# Refining an antibody Fv against a 3'-5' exonuclease

The target is a 3'-5' exonuclease from *Thiomicrorhabdus indica*, or possibly one domain of it.

Target sequence: MQIILYDTEFTAWEGSQERNWSLHWEYKEIIQFSAKKLHLTAQNFDLIDEFHTFVKPIKNVQLSNYIMELTKINQDQIEQGLSAQQLFSEIHQFSENFEVPMYSWGNDLHVLEETAHIHNICLKHLNSCDLRPIFEQFSINTNVSSGQLFKNFDIDLSIQEHNALDDTLSLYESLKQLHKQNPKKLVTLFTDESP

Starting Fv, numbered sequentially along each chain: VH: QVQLLESGGGLVQPGGSLRLSCAASGFTFPFASLSWVRQAPGKGLEWVSGIYGFNSDTYYADSVKGRFTISRDNSKNTLYLQMNSLRAEDTAVYYCARNGDPLGPPKYLDYWGQGTLVTVSS VL: QSVLTQPPSASGTPGQRVTISCSGSSSNMKFLKISWYQQLPGTAPKLLIYKNNNRPSGVPDRFSGSKSGTSASLAISGLQSEDEADYYCSAMIFSTKTMVFGGGTKLTVL

A model of the two together, with the target as the first chain:
């Protein structure tokens, strides 16, 4: 079977999480997207495609100092990024017309939907699921960030937290350890979670 | 107009060292992904090395790992290939090429330089 | 052995359609995105096709790419004498983050 692991970074300001982006000017727009496509069987854990990009926001064009400090993404990087229309076109192709299920650490589907809504983009048939329940079946503590997940497995990685590429690498390497531990159980869990 | 111009090729003895340069213009260099590809006389193309735009990660073909180092200087819009412990089989025309996906691995190469010849001979 | 295998030569007559194949093992070929390059004598390679079937701006529509099962193909319709060149297929190997080329196909226009 094929699956996609992905992560996003998005616009935020000091206090945004506590406010749930509730100020009238406060939009949650993707500024970085990273994904890894896997061929997964009981015998195989193969990385078969990758995609990474910066993305230009349209409601809050200038990045806050808060999000730049948190993510280390600068204004020049996002200005060379894709438009949201181009991003979702690339996601559509990468996911084989939304047929390959996508997994994030928590509710990144909500971030995809909010950005798509701002741009009047339809995500009908997008298959996105939370990866955390699968890790919970292996008794892994999922009350950690995606960038810290790999530390549960004694994996030697040098990553920057709040970077979609490095956070996705943490997810990928952590999932590989579950596959080494019990590959048939892992495949069964993905088959049961996939619609 | 995208331009890539290689230089620094020449004749070198086995075990020697040489540094190739690729001067780039016509695109935003600091975030571009770039590759070196070589072609031995009368032979096919062989990808040698790549450097990725986002994080400057470097990758190498097995045939050159440990001997070659790719790097770039964003202030000079220049890509480099440092070649050490050269062997006769490294004799080739070396091309600089741009990745058509600027933020990812080299999925395809959309612009190529004209190449510089490296000859490794006693 | 090369991951991507091409016939060493191909030929056709002016005005005809020629197809050049690129093959790998069935398991890895299914997932590859194939690009194609033309190399005229004494020149640098030029991109013809990327992501299996996309043409960059400036490449004539008589060049087309396709992929089916274990094989990818470059097709040249309306063959012209100036199409006499070497043709290479290429793909990214994501497990190693390296690029590979096929051995090349020398096209002769008869």
């Amino acid at each position: 079977m094929q699956i996609i692991l992905y992560d996003t970074e998005f616009t935020a300001w000091e206090g945004s999480q506590e406010r749930n982006w509730s100020l009238h000017w406060e939009y949650k727009e993707i500024i970085q997207f990273s994904a890894k496509k896997l061929h997964l069987t009981a015998q195989n854990f193969d990385l078969i495609d990758e995609f990474h990009t910066f993305v230009k926001p349209i409601k809050n064009v200038q990045l806050s100092n808060y999000i730049m400090e948190l993510t280390k993404i600068n204004q020049d990087q996002i200005e060379q990024g894709l438009s949201a229309q181009q991003l979702f076109s690339e996601i559509h192709q990468f996911s084989e017309n939304f047929e390959v299920p996508m997994y994030s650490w928590g509710n990144d589907l909500h971030v995809l939907e909010e950005t798509a809504h701002i741009h009047n983009i339809c995500l009908k048939h997008l298959n996105s699921c939370d990866l955390r329940p699968i890790f919970e079946q292996f008794s892994i503590n999922t009350n950690v960030s995606s960038g810290q997940l790999f530390k549960n497995f004694d994996i030697d990685l040098s990553i920057q937290e709040h970077n979609a590429l490095d956070d996705t690498l943490s997810l990928y390497e952590s999932l590989k350890q579950l596959h080494k531990q019990n590959p048939k159980k892992l495949v069964t869990l993905f088959t049961d979670e996939s619609p | 107009q995208v331009q890539l111009l290689e230089s620094g090729g020449g004749l070198v003895q086995p075990g020697g060292s040489l540094r190739l340069s690729c001067a780039a213009s016509g695109f935003t260099f600091p975030f571009a992904s770039l590759s070196w590809v070589r072609q031995a006389p009368g032979k096919g193309l062989e990808w040698v090395s790549g450097i990725y735009g986002f994080n400057s990660d470097t990758y190498y073909a097995d045939s050159v790992k440990g001997r070659f180092t790719i790097s770039r200087d964003n202030s000079k819009n220049t890509l480099y290939l440092q070649m050490n412990s050269l062997r006769a089989e490294d004799t080739a025309v070396y091309y600089c090429a741009r990745n058509g996906d600027p933020l990812g691995p080299p999925k395809y190469l959309d612009y190529w330089g004209q190449g510089t010849l490296v000859t490794v001979s006693s | 052995q090369s991951v991507l295998t091409q016939p060493p030569s191909a030929s056709g007559t002016p005005g005809q359609r020629v197809t050049i194949s690129c093959s790998g093992s069935s398991s890895n070929m299914k997932f590859l995105k194939i690009s194609w390059y033309q190399q005229l004598p004494g020149t640098a390679p030029k991109l013809l096709i990327y992501k299996n079937n996309n043409r960059p701006s400036g490449v004539p529509d008589r060049f087309s790419g396709s992929k089916s099962g274990t094989s990818a193909s470059l097709a040249i319709s309306g063959l012209q004498s100036e199409d006499e060149a070497d043709y290479y297929c290429s793909a990214m190997i994501f497990s190693t983050k390296t690029m590979v080329f096929g051995g090349g196909t020398k096209l002769t226009v008869l």

All structures and effects described here are predictions from a structural model, plausible but not verified by measurement.

## CDR-H3 along the target strand

Round 1 tests H:G104D (H: and L: mark the binder's heavy and light chains, and target residues have no prefix). It seems from the model that this variant binds much more strongly than the starting design, so it becomes the parent sequence, on which further edits are made.

H:Gly104, in CDR-H3, has no steady contact with the target. H:Asp104 forms a backbone-to-backbone hydrogen bond with His52, which lies in a target strand. Nearby, H:Pro102 gains packing against Leu82, while H:Asp101 comes close to the like charge of Glu90. Since the new bond uses the main chain, aspartate may help by holding the loop in a suitable shape, where glycine leaves it flexible.

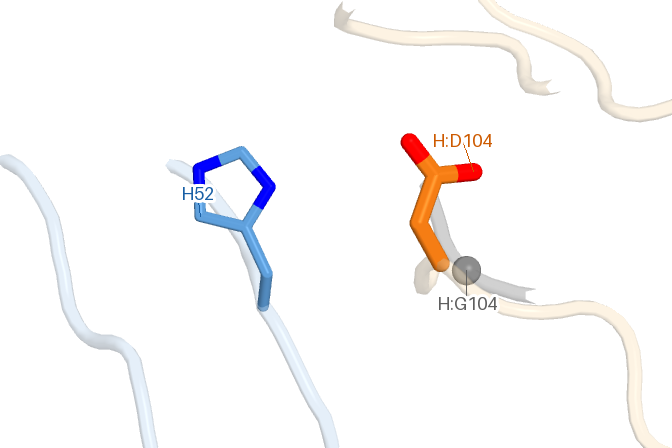
H:G104D beside target His52, with the old side chain in gray, the new one in orange and target residues in blue. The close-ups each come from a single predicted structure, whose polar contacts are dashed; the discussion ignores those that don't recur across predictions.

Round 2 moves one residue along the loop. Carrying H:P105K, the binder is predicted to attach far less firmly, and the edit is dropped. H:Pro105 packs against Glu50. A lysine might seem a natural partner for that acid, but the model cannot place the variant with confidence. Proline's ring restricts the backbone, and that rigidity may be worth more here than a positive charge.

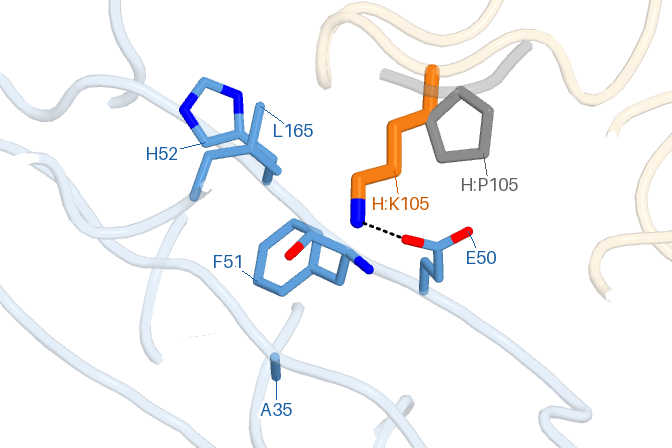
H:P105K with target Glu50, Phe51, His52 and Leu165.

## The light-chain aromatics

Round 3 tries L:F94Y, and the predicted outcome is a much looser binder than the parent sequence, which stays unchanged. L:Phe94, in CDR-L3, lies along the strand residues Leu47, Ile48, Asp49 and Glu50. Tyrosine adds only a hydroxyl, yet no reliable binding arrangement emerges, so there are no new contacts to explain the loss.

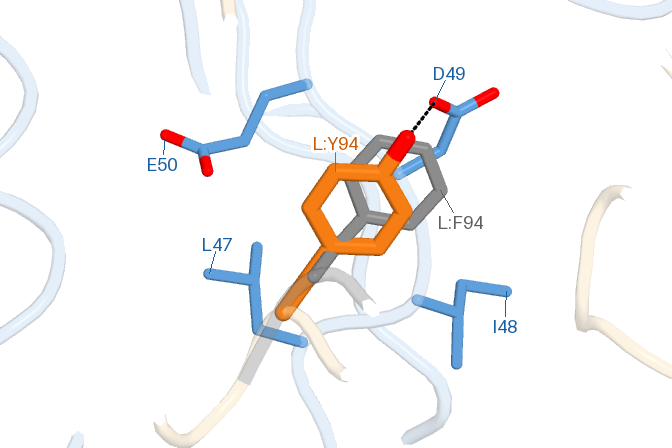
L:F94Y with target Leu47, Ile48, Asp49 and Glu50.

Round 4 makes the edit L:F31L. Per the model, it probably lowers affinity sharply, and it is discarded. L:Phe31, in CDR-L1, rests against Gln2, His39 and Ile48. With leucine, the position of the binder becomes uncertain. Both side chains are hydrophobic, which suggests that this patch needs the reach or flat face of a ring.

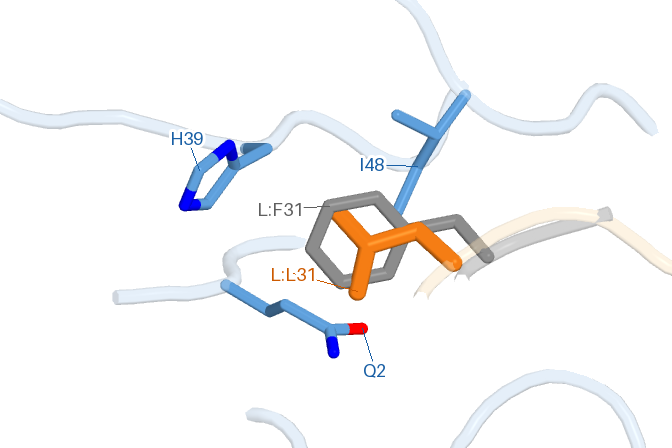
L:F31L with target Gln2, His39 and Ile48.

## Packing by the CDR3 loops

Round 5 introduces H:L103F. This variant seems, in the model, to bind more strongly than the parent sequence and replaces it, so H:G104D + H:L103F are carried forward.

H:Leu103 packs against Phe51, Thr53, Leu82 and Glu90. H:Phe103 sits differently, touching Phe54 on the strand and Gln77 and Gln80 on a helix, while its backbone hydrogen-bonds to His52. The larger ring plausibly bridges strand and helix better.

The surroundings shift too. H:Asp104 now hydrogen-bonds to the His52 backbone, and H:Phe54 trades Thr53 for Leu165. H:Pro102 leaves Leu82, and H:Asp101 moves away from Glu90, although L:Lys33 approaches the like charge of Lys37. The gain may belong to this whole rearrangement.

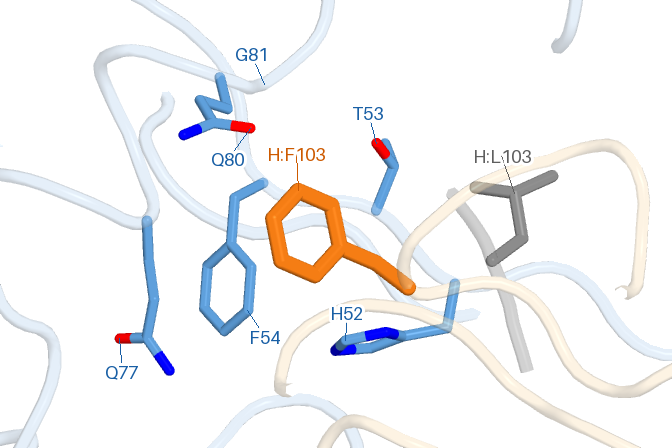
H:L103F, with the old binder laid onto the new pose, among target His52, Thr53, Phe54, Gln77 and Gln80.

Round 6 returns to CDR-L3. Carrying L:F94L, the binder is expected to attach less firmly, so phenylalanine stays. Leucine keeps the contacts with Leu47, Ile48 and Asp49 but no longer reaches Glu50. Elsewhere, H:Phe54 loses His52 and Leu165, and L:Phe31 loses Gln2. New CDR-H3 contacts with Glu50 and His52 apparently do not compensate. The smaller side chain seems to fit this stretch of strand less completely.

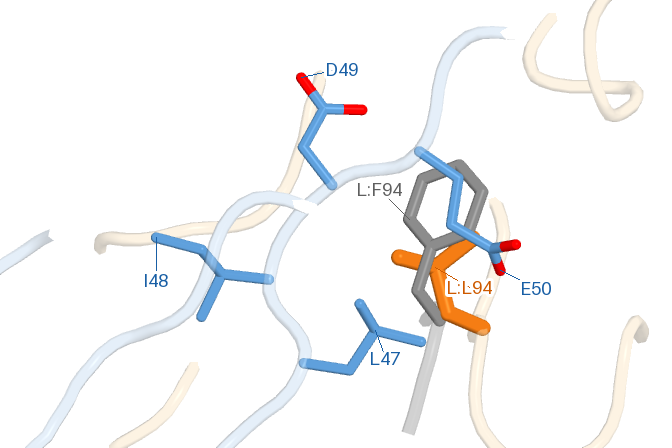
L:F94L with target Leu47, Ile48, Asp49 and Glu50.

Round 7 tests H:F103D. The prediction is a far looser binder than the parent sequence, and the edit is not kept. Aspartate only grazes His52, Thr53, Gln80 and Gly81, giving up the ring's packing and the backbone bond to His52. H:Asp104 also loses its bond to His52, and L:Lys33 its salt bridge with Glu96. A short, charged side chain probably cannot fill this space, and its neighbor's hold on the strand suffers with it.

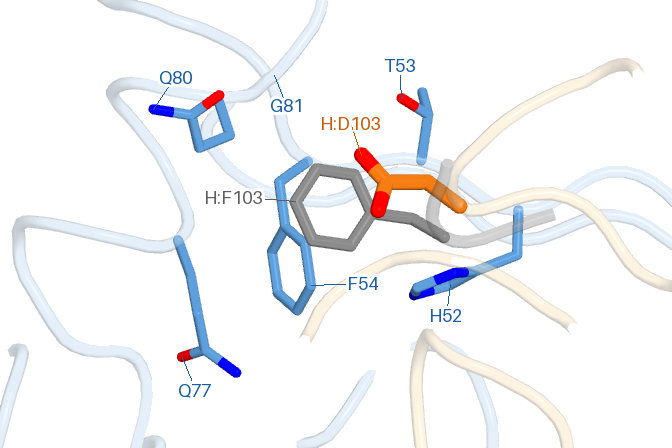
H:F103D with target His52, Thr53, Phe54, Gln77, Gln80 and Gly81.

## CDR-H1 at the helix

Round 8 examines H:T28N. According to the model, it probably leaves affinity about the same, and the parent sequence is retained. H:Thr28 packs against Gln80 and hydrogen-bonds to it, whereas asparagine makes only glancing contact. That the bond can go at no clear cost suggests it contributes little, perhaps because water can satisfy the same polar groups.

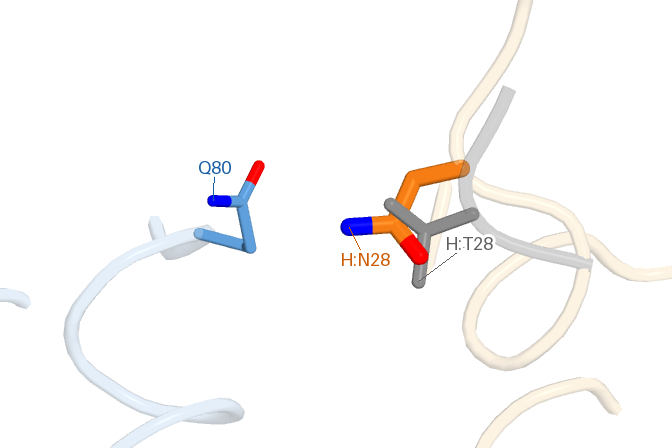
H:T28N beside target Gln80.

## The strand from Leu47 to His52

Round 9 tries H:D104L. The variant appears in the model to bind much less strongly than the parent sequence and is set aside. Leucine packs against Phe51 and His52, but the hydrogen bond to the His52 backbone disappears, and H:Phe103 loses Gln77. An exposed strand edge offers polar backbone groups that a hydrocarbon side chain cannot satisfy, so the added packing is probably a poor exchange.

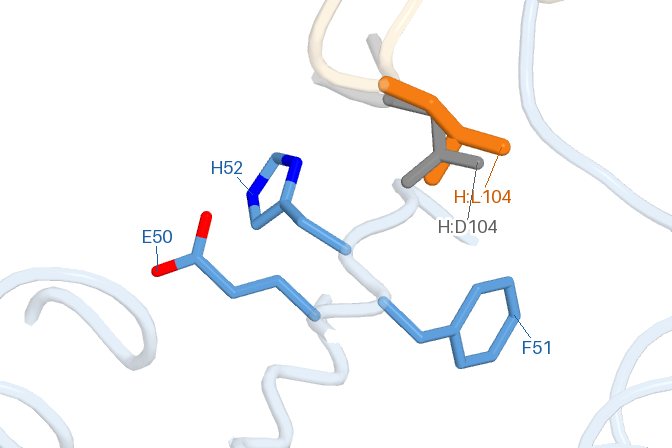
H:D104L with target Glu50, Phe51 and His52.

Round 10 puts a ring at the same position. With H:D104Y, the binder is predicted to attach less firmly, and aspartate stays. Tyrosine packs against His52 and Leu165 and makes a backbone-to-backbone bond with His52, which may explain why it costs less than leucine.

However, H:Phe103 loses its own bond to His52 and its contacts with Phe54 and Gln77. It moves toward Phe51, Leu82 and Glu90, much where H:Leu103 lay. The inference is that position 104 should bond to the strand without displacing its neighbor.

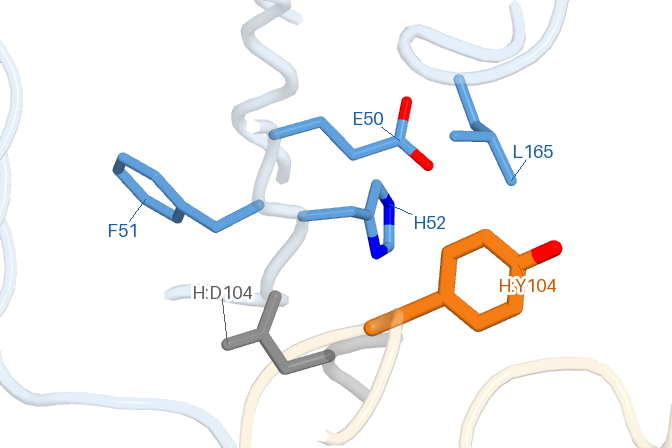
H:D104Y with target Glu50, Phe51, His52 and Leu165.

Round 11 repeats L:F94Y, now on the parent sequence containing H:Phe103. The computed outcome is again a much looser binder, and the edit is dropped. This time the contacts can be inspected. Tyrosine keeps the packing from Leu47 to Glu50 and adds a hydrogen bond to Asp49, and H:Pro105 gains Glu50. Meanwhile, H:Phe103 loses Gln77 and L:Phe31 loses Gln2.

These changes do not readily explain so large a loss. Still, tyrosine fares poorly in both backgrounds, showing that an extra hydrogen bond need not improve a design.

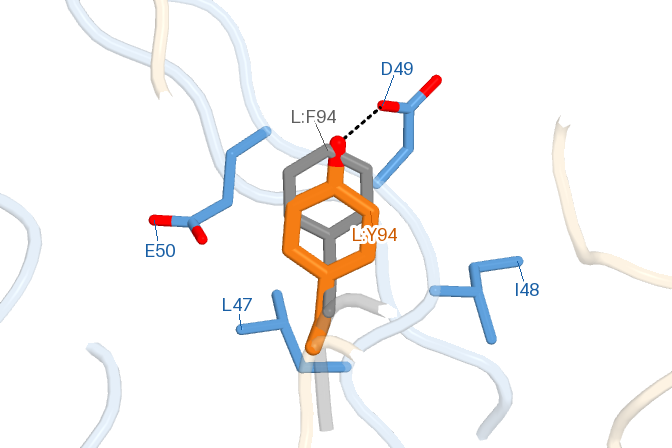
L:F94Y with target Leu47, Ile48, Asp49 and Glu50.

Round 12 makes the edit H:K107I. Per the model, it probably reduces affinity greatly, so lysine is retained. H:Lys107, in CDR-H3, forms a salt bridge with Asp49 and a hydrogen bond to the Glu50 backbone. Isoleucine has no lasting target contact.

L:Lys33 pairs with Asp49 instead, but H:Phe103 loses Gln77 and its bond to His52, and H:Thr28 loses its bond to Gln80. Lysine's length and charged tip appear to anchor the loop to this acidic stretch.

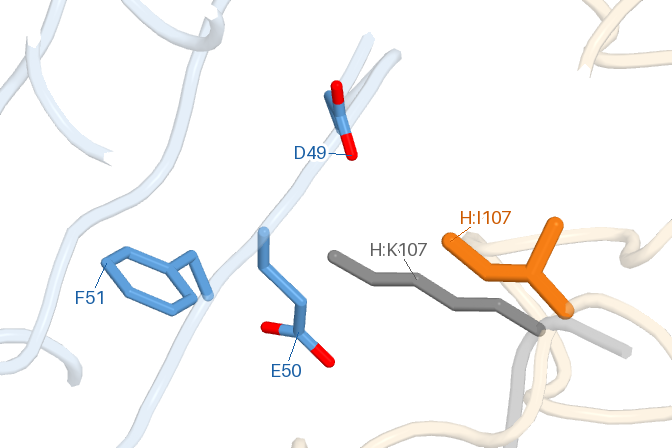
H:K107I with target Asp49, Glu50 and Phe51.

Round 13 tests L:F94K. The modelled variant seems to bind far less strongly than the parent sequence, which is kept. Although L:Phe94 packs against the acidic Asp49 and Glu50, as well as Leu47 and Ile48, lysine yields no trustworthy complex. Taken with leucine and tyrosine, this suggests that the site favors a nonpolar ring of just phenylalanine's shape.

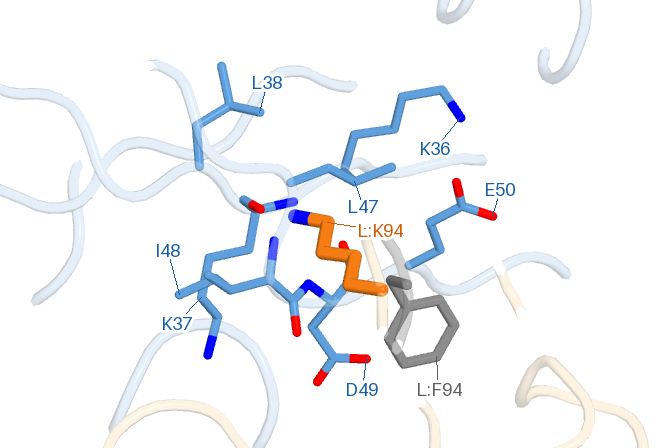
L:F94K, laid onto the earlier design's pose, with target Lys36, Lys37, Leu47, Ile48, Asp49 and Glu50.

## The surface around His52 and Phe54

Round 14 turns to CDR-H2. Carrying H:F54Y, the binder is expected to attach more firmly, and this variant becomes the parent sequence. H:Phe54 packs against His52 and Leu165. H:Tyr54 keeps those contacts, adds the target's own Phe54 and hydrogen-bonds to Asn163 in a target loop. Nearby, H:Tyr52 gains a hydrogen bond to His52 and packing against Leu165.

The same substitution is costly at L:Phe94. Here the hydroxyl seems to find a partner while the surrounding loop settles more closely onto the target.

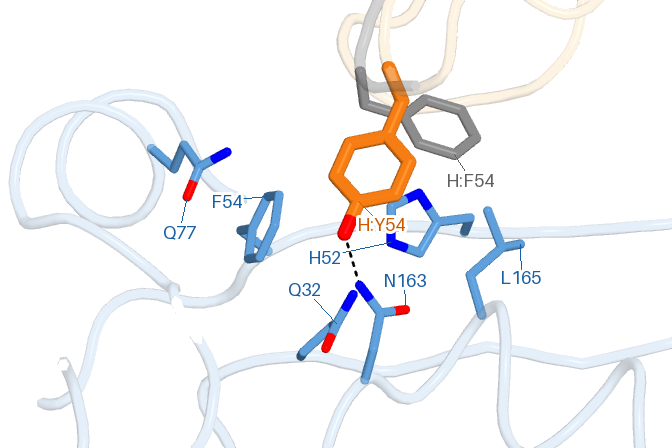
H:F54Y with target Gln32, His52, Phe54, Gln77, Asn163 and Leu165.

Round 15 tries H:F103E. The predicted result is a much looser binder than the parent sequence, and the edit is discarded. H:Phe103 bonds to His52 through its backbone and packs against Phe54, Gln77 and Gln80, whereas the glutamate variant cannot be positioned with confidence. Glutamate's extra length over aspartate brings no rescue, which supports a preference for uncharged bulk here.

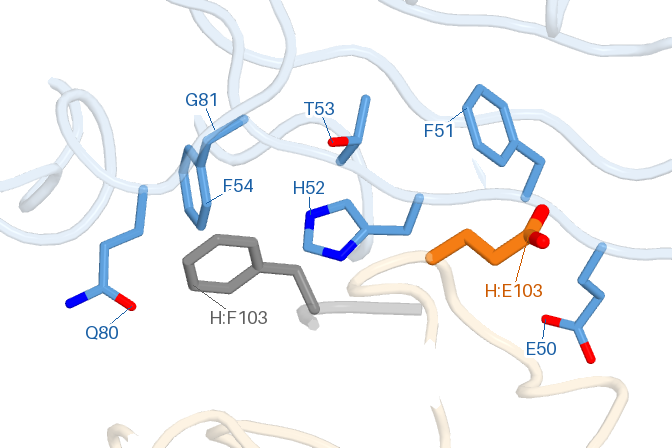
H:F103E, laid onto the earlier design's pose, with target His52, Thr53, Phe54, Gln80 and Gly81.

## What this target wants from a binder

The best design carries H:F54Y + H:L103F + H:G104D. Its interface is modelled with confidence, and it is predicted to bind far more strongly than the starting Fv.

Final sequence: VH: QVQLLESGGGLVQPGGSLRLSCAASGFTFPFASLSWVRQAPGKGLEWVSGIYGYNSDTYYADSVKGRFTISRDNSKNTLYLQMNSLRAEDTAVYYCARNGDPFDPPKYLDYWGQGTLVTVSS VL: QSVLTQPPSASGTPGQRVTISCSGSSSNMKFLKISWYQQLPGTAPKLLIYKNNNRPSGVPDRFSGSKSGTSASLAISGLQSEDEADYYCSAMIFSTKTMVFGGGTKLTVL

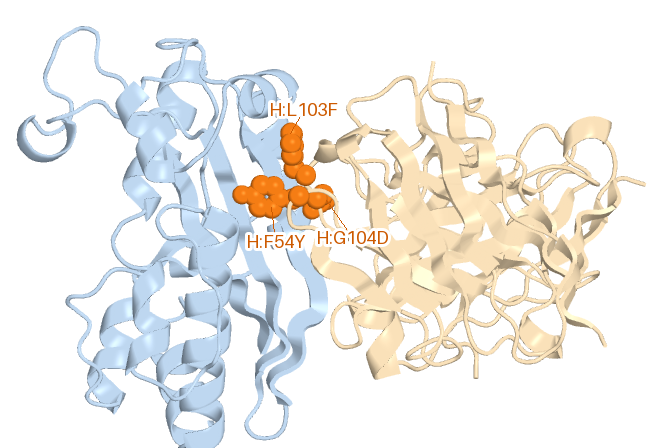
The whole final complex, with the target in pale blue, the binder in pale orange and side chains that differ from the start as orange spheres.

The predictions favor a binder that follows the target strand from Leu47 to Phe54, combining aromatic packing with hydrogen bonds to its backbone. In CDR-H3, they favor H:Phe103 between the strand and the Gln77–Gln80 helix, and the small, polar H:Asp104 at His52. They also favor the rigid H:Pro105 and the long, positive H:Lys107 at Asp49 and Glu50.

Around this loop, the model prefers phenylalanine at L:31, against His39 and Ile48, and at L:94, along Leu47 to Glu50. Tyrosine is preferred at H:54, where it reaches Asn163. H:28 tolerates either threonine or asparagine.

The predictions argue against acids at H:103, bulky replacements at H:104 and loss of the lysine at H:107. They also disfavor shrinking either light-chain ring to leucine or adding a hydroxyl at L:94. Finally, nearby target acids are not reason enough to introduce lysine, which fares poorly at both H:105 and L:94.